# Nanobody substitutions against a DUF559 domain-containing protein from unclassified Collinsella

Target sequence: MRYGNRFIAVSQLVPLGAASPFEVEAYLLLALPRSLGGEGFCGIELNVEVMLSTSARAIVGKSRVYIDLLLFSPDGRRQVAIECQGKASHGRAGDGLRDADRMTALQAMGYDVILLTHRQISDEDRFRAIVKAVCRMLDAEYRDKSSDEQRAETLLRSELFVDWTKLGVIDGKMPVRHKTARSWTAAVLSE

Starting nanobody, numbered sequentially along the chain: QVQLQESGGGLVQAGDSLRLSCTTSGSIDSINQIGWFRQAPGEEREFGASITRNGRPFYADSVKGRFTISRDNAKNTVYLQMNSLKAEDTAVYYCAAIRNGPSFGEEAIDYWGQGTQVTVSS

Backbone model:
Amino acid sequence: MRYGNRFIAVSQLVPLGAASPFEVEAYLLLALPRSLGGEGFCGIELNVEVMLSTSARAIVGKSRVYIDLLLFSPDGRRQVAIECQGKASHGRAGDGLRDADRMTALQAMGYDVILLTHRQISDEDRFRAIVKAVCRMLDAEYRDKSSDEQRAETLLRSELFVDWTKLGVIDGKMPVRHKTARSWTAAVLSE
Amino acid sequence: QVQLQESGGGLVQAGDSLRLSCTTSGSIDSINQIGWFRQAPGEEREFGASITRNGRPFYADSVKGRFTISRDNAKNTVYLQMNSLKAEDTAVYYCAAIRNGPSFGEEAIDYWGQGTQVTVSS
């Protein structure tokens, strides 16, 4: 059984707050259980409104920012803001701020902030380093993935990061779900 | 300056329920996270429960499943419903809030209430 059907089923669990295909891709890799290829971070929030402190307002001239992905430690006492590269330059999330301004405001308020790039997410080693950094910021232990968990991640990534030019779509060797995978890939890459 | 006022503490028997309230002097919508710490006699203050501006609750393992935190923005109030109380829940319960920023660690708390005593007799 291909994991494509499971991916489609769990992709329907992405909260309505996701603003872009990149945000959905990042959410799935971080939030899905390890058995489904993700990292198992529970309770990630999308497009989170944060009211700015007086000092942060003075820096950026706005009263609020919107965090792309907000991760919490299990007890909620620590948070990590993940900002998806390129989103803020178009005024998305309703705050009208550029990536740098948003990061400055959040950092001034004491948030741990990671600017996530597509290159970082699509490269397994770079992404693993990001996940380890997130765990350190949340005061959580990173556990190495089992063989089954690694296989699940490989399958998930093949559905998220399909290289259409190498797959030979016209020869019919694509998985049954290639149309859906192409749709997700096209949406993600249009960012 | 936000002021926090607790109420609802008291003496109860093990197995009983009790509901604490924490009322803020200003709009609770301006508070990023609010919740409860507790301090048993001779022990350090420890995290109990908290709730974010968006209504997301968090609990210490020792109270998970027995305590429920909630907020009523119209009343500027946070509630802690404490069910199935045990003798080890005996403590002074402090309302705590952060106005901005991410951390709800004791060292990051901006505002503290005066505390309310909860005593659970066995």

Everything said here about structures and binding comes from computed predictions rather than measurements.

## N54R

The binder's N54, in CDR2, only grazed target E45 and V48. For predicted binding, replacing it with arginine was beneficial, and this mutant became the current lead. R54 formed a salt bridge with E45 and packed against V48, although binder T52 lost contact with target F72. The longer, positive side chain probably suited this acidic stretch of target strand.

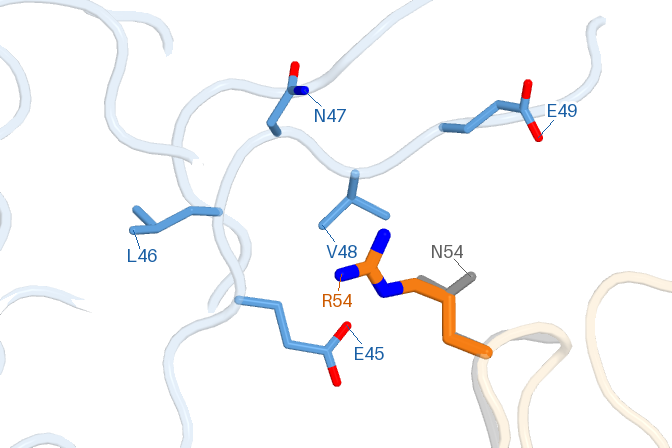
N54R near target E45 and V48, with the old side chain gray, the new one orange and target residues blue. Here and below, any dashes link polar atoms that lie close in one sampled model; the description keeps to bonds found in a majority of the models.

## F58M

Binder F58, also in CDR2, rested against target F72, D75 and G76. With methionine there, predicted recognition was far poorer than in the current lead. The mutant had no reliable pose, so its contacts could not be read. Methionine is hydrophobic too, which suggests that this patch needed the flat, rigid surface of a ring.

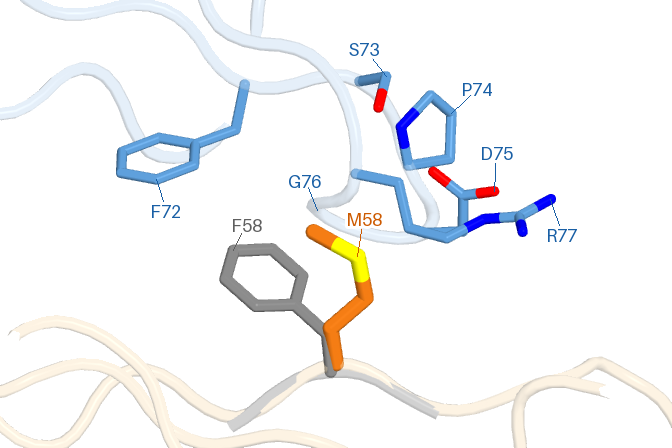
F58M, laid onto the earlier design's pose, beside target F72, D75 and G76.

## Q33R+S103N

The binder's Q33 in CDR1 brushed target G76 and Q79, while S103 in CDR3 hardly reached target R77. The double mutant was predicted to associate more readily and took over as the current lead.

R33 hydrogen-bonded to the G76 backbone, whereas N103 remained marginal. Elsewhere, binder R54 gained a hydrogen bond to the target's L46 backbone, and binder F47 lost its packing on R77. Arginine's reach to the loop backbone was a plausible source of the gain, though the substitutions were made together.

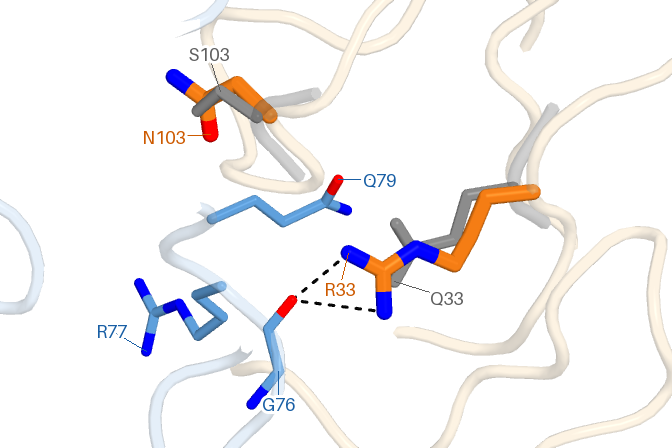
Q33R+S103N with target G76, R77 and Q79.

## R33Y+G101L

Binder R33 held the target's G76 backbone, and G101 in CDR3 lay lightly against target M109 and Y111. Per the model, this pair severely impaired recognition, and no dependable pose emerged. Tyrosine may have been unable to reproduce arginine's hydrogen bond, or leucine may have crowded a spot suited to glycine.

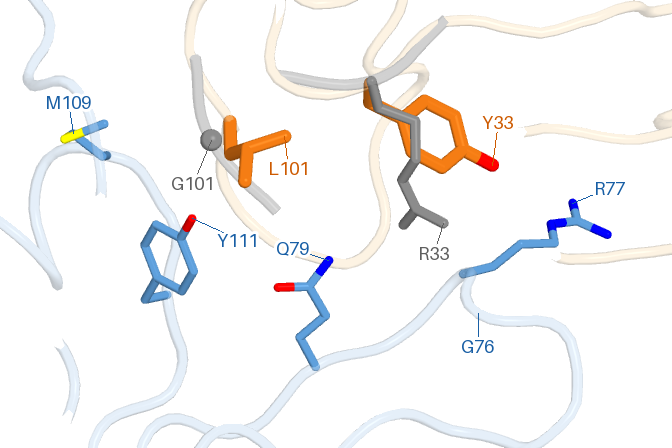
R33Y+G101L, laid onto the earlier design's pose, near target G76, M109 and Y111.

## R53K+P102A

In CDR2, binder R53 formed a salt bridge with target E49 and packed on M51, though it sat near the like-charged R64. In CDR3, P102 made a backbone hydrogen bond to target Q79 and packed against Q79, G110 and Y111. Compared with the current lead, the mutant showed a large loss of predicted affinity.

K53 scarcely reached E49, and A102 kept the Q79 bond but lost G110. Binder N100 also let go of target M51 and S53, and a few gains elsewhere did not compensate. Positive charge alone seemed insufficient at 53, and losing proline may have loosened CDR3.

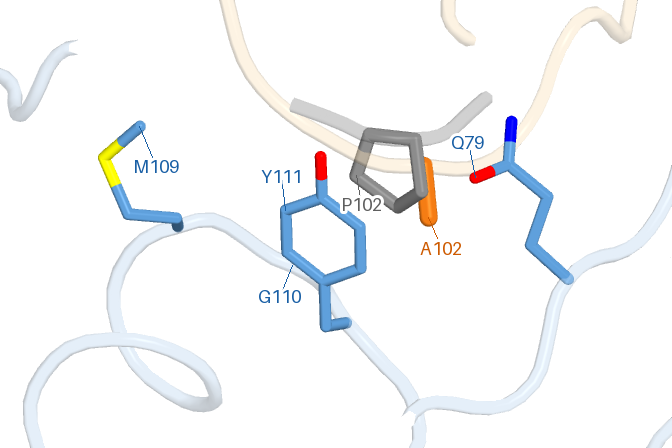
P102A beside target Q79, G110 and Y111.

## R53N+P102M

The same two binder residues changed here: R53, paired with target E49, and P102, seated against Q79, G110 and Y111. For modelled binding, the combination was strongly detrimental.

N53 made no lasting contact. M102 reached further, adding packing on target L70, V80 and A81 and backbone hydrogen bonds with Q79 and G110. However, binder N100 again lost M51 and S53, and R54 lost its bond to L46. The extra contacts apparently could not replace the salt bridge and the original loop arrangement.

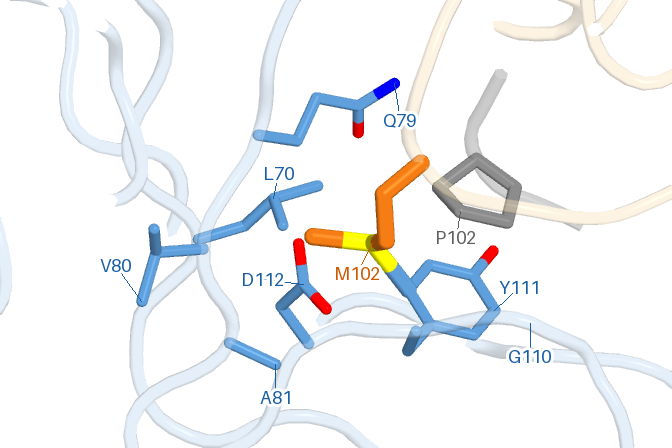
P102M among target L70, Q79, V80, A81, G110 and Y111.

## N32Q+R56L

Binder N32 in CDR1 just touched target Y111. R56 in CDR2 formed a salt bridge with target E45, hydrogen-bonded to the G43 backbone and packed on G43 and F72. In this mutant, predicted recognition improved, making it the current lead.

L56 packed against G43, E45 and F72, while Q32 made only glancing contacts. Binder T52 now hydrogen-bonded to E45, and both T52 and R54 packed against it. R54 gave up its salt bridge and its V48 contact, and R53 left target M51. A compact hydrophobic residue may have let CDR2 settle around E45 even without either salt bridge, but Q32 could also have contributed.

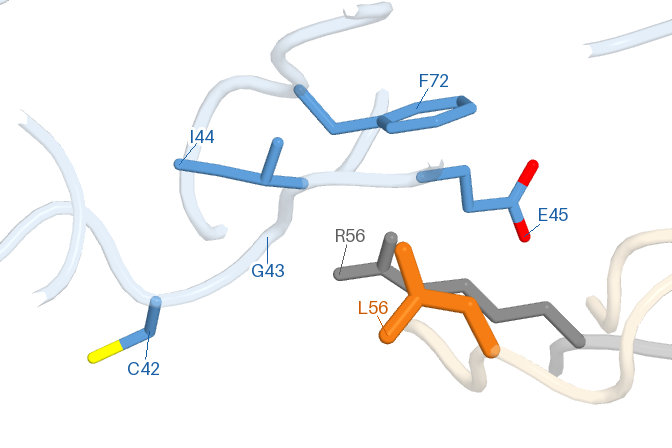
R56L beside target G43, E45 and F72.

## L56F+P102L

Binder L56 covered target G43, E45 and F72, while P102 bonded to Q79 and packed on G110 and Y111. The mutant was predicted to associate much less readily than the current lead.

The pose shifted. F56 lay against target C42 and G43, away from E45 and F72, and L102 kept the Q79 bond but lost Y111. The ring may have been too bulky for leucine's place, although removing proline could also have moved the binder.

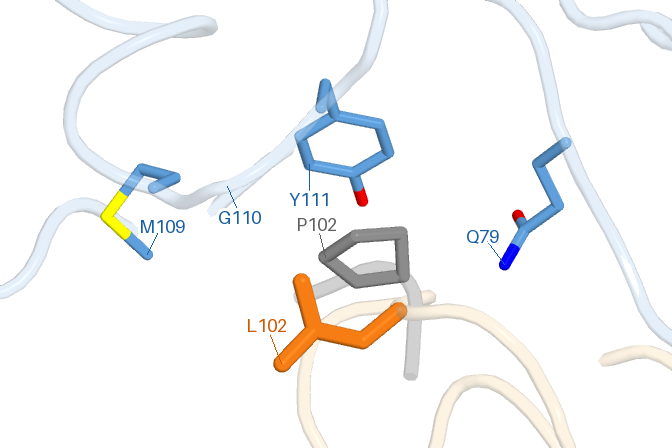
P102L near target Q79, G110 and Y111.

## N100R+G105L

In CDR3, binder N100 hydrogen-bonded to the target's M51 backbone and packed on M109, whereas G105 had no consistent contact. Per the model, the pair left recognition about the same, so the current lead stayed.

R100 packed on M51 and bonded to the L52 backbone instead, but came close to the target's positive R57. L105 packed against target R77, and binder F47, F58 and F104 also gained contacts. Charge repulsion and the loss of asparagine's contacts may have offset these additions.

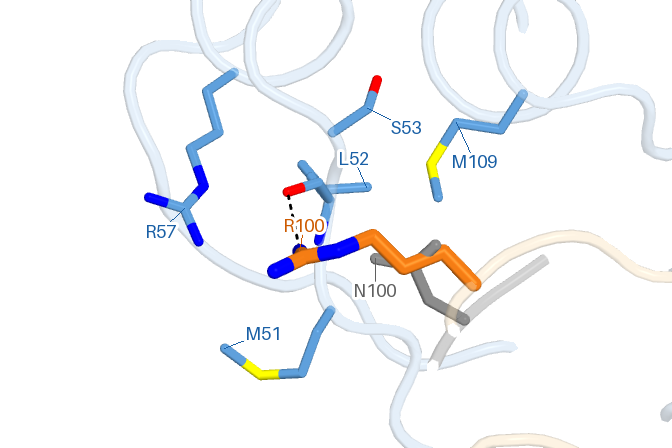
N100R beside target M51, L52 and R57.

## R33L

This mutant changed only binder R33, the hydrogen-bond partner of the target's G76 backbone. Compared with the current lead, it showed a loss of predicted affinity. L33 merely skimmed G76 and Q79, and added packing by binder R54 and P102 did not make up the difference. As a single substitution, it supported the idea that position 33 needed a long hydrogen-bond donor.

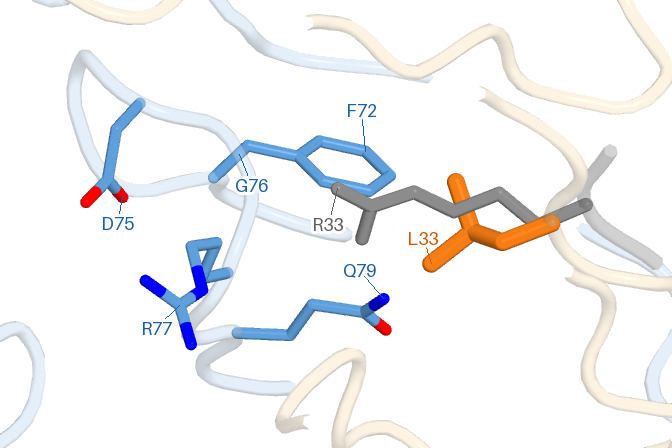
R33L near target G76 and Q79.

## N100R+A108E

Binder N100 contacted target M51 and M109, while A108 in CDR3 had no stable target contact. For predicted binding, this pair was detrimental.

R100 packed along target M51, L52, S53 and M109 and bonded to the L52 backbone, again close to R57. E108 stayed off the target. The contacts did not explain why this fared worse than N100R+G105L. Either L105 had helped there or E108 hurt indirectly here, or both.

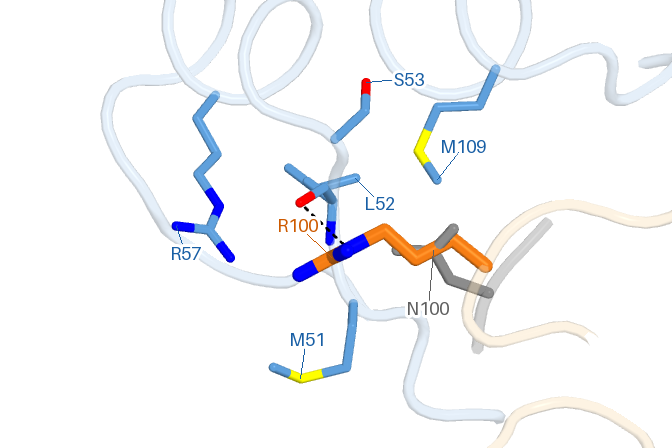
N100R with target M51, L52, S53, R57 and M109.

## R33H+R53N

These binder arginines supplied the hydrogen bond to target G76 and the salt bridge to E49, respectively. In the mutant, predicted recognition was poorer than in the current lead.

H33 made only faint contact with target F72, G76 and Q79, and N53 had no persistent partner. Both shorter side chains probably fell short of their polar partners. The drop was milder than with R53N+P102M, hinting that proline's removal had mattered there, though the two mutants came from different leads.

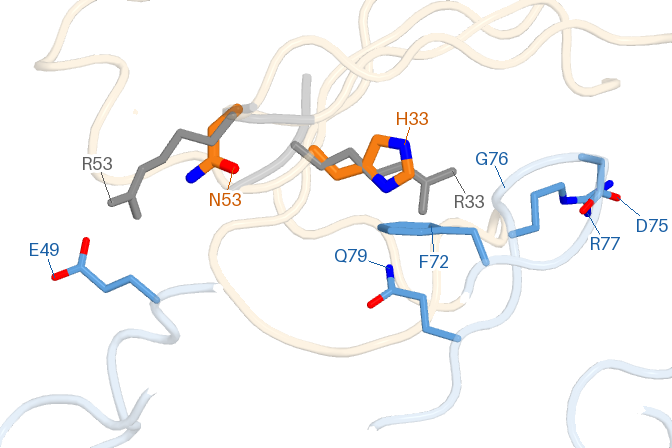
R33H+R53N with target E49, F72, G76 and Q79.

## L56Y+G101L

Binder L56 sat on target G43, E45 and F72, and G101 only bordered M109 and Y111. This mutant was predicted to associate far less readily than the current lead.

The binder moved, leaving Y56 against target C42 and G43, just as F56 had been. L101 made a backbone hydrogen bond to Y111. Seeing the same displacement with two aromatics suggested a size limit at 56, but added bulk at 101 could have shared the blame.

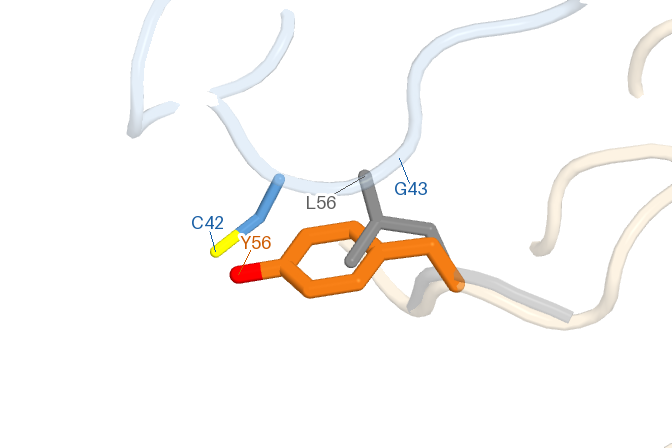
L56Y near target C42 and G43, with the old binder laid onto the new pose.

## N100Q+G101I

Binder N100 was tied to the target's M51 backbone and rested on M109, with G101 lightly touching M109 and Y111. Per the model, these substitutions greatly impaired recognition.

Q100 instead packed on target V48 and hydrogen-bonded to Q79 and Y111. The backbone of I101 bonded to Q79, while binder P102 lost that bond. CDR3 appeared to have rearranged, perhaps because a branched residue could not adopt glycine's backbone shape.

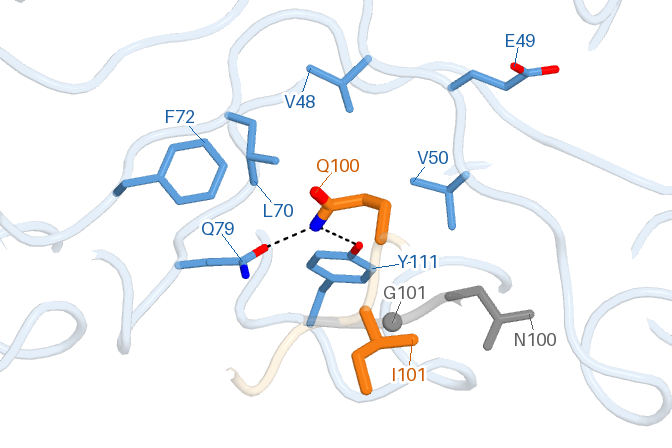
N100Q+G101I among target V48, Q79 and Y111.

## F58T+P102F

Binder F58 lay on target F72, D75 and G76, and P102 engaged Q79, G110 and Y111. Compared with the current lead, the mutant showed a steep loss of predicted affinity and had no trustworthy pose. Given the F58M result, losing the ring at 58 may have been enough, which left the effect of F102 unresolved.

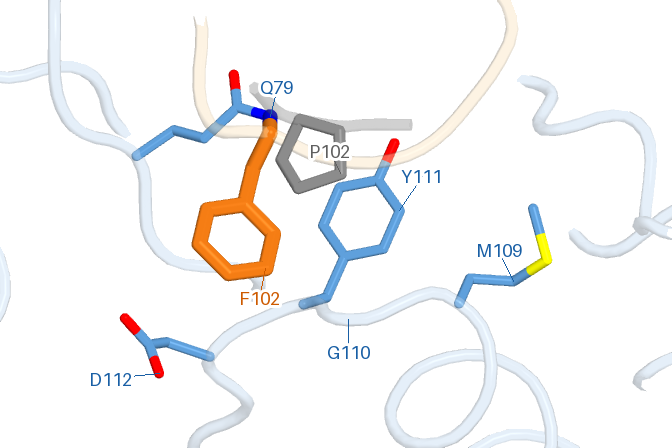
P102F beside target Q79, G110 and Y111.

## What the predictions favored for this target

The best design carried N32Q+Q33R+N54R+R56L+S103N. Its modelled interface was confident, and it was predicted to bind far better than the starting nanobody.

Final sequence: QVQLQESGGGLVQAGDSLRLSCTTSGSIDSIQRIGWFRQAPGEEREFGASITRRGLPFYADSVKGRFTISRDNAKNTVYLQMNSLKAEDTAVYYCAAIRNGPNFGEEAIDYWGQGTQVTVSS

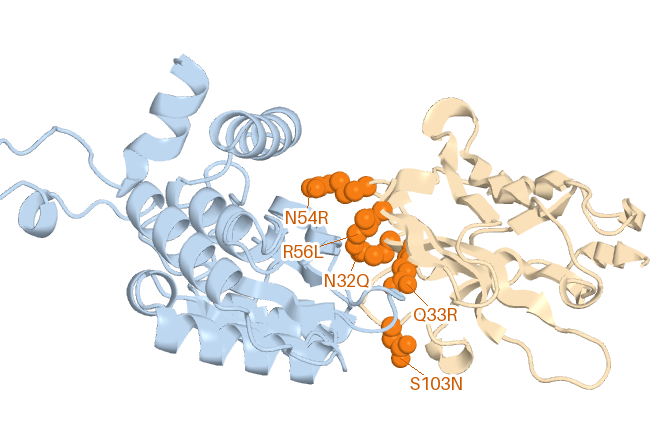
The whole final complex, with the target pale blue, the binder pale orange and side chains that differ from the start as orange spheres.

Along the target's G43 to E49 strand, the predictions favored a mix of polar contacts and compact packing from CDR2. Binder T52 hydrogen-bonded to E45, R53 paired with E49, and R54 reached the L46 and N47 backbone. Leucine suited position 56, covering G43, E45 and F72. At the neighboring target loop, the preferences were an aromatic F58 against F72, D75 and G76, and an arginine at 33 to bond with the G76 backbone.

In CDR3, the predictions favored keeping N100 against target M51 and M109, a small G101, and P102 against Q79, G110 and Y111. Arginine at 100 was tolerated only alongside G105L. Binder Q32 and N103 were carried along without clear evidence of a benefit of their own.

The changes to avoid were losing the ring at 58, shortening the arginines at 33 or 53, placing an aromatic at 56, enlarging G101 and replacing P102. Only the warnings at 33 and 58 rested on single substitutions, so the others were less certain. Extra contacts did not reliably improve predicted binding when they displaced existing ones.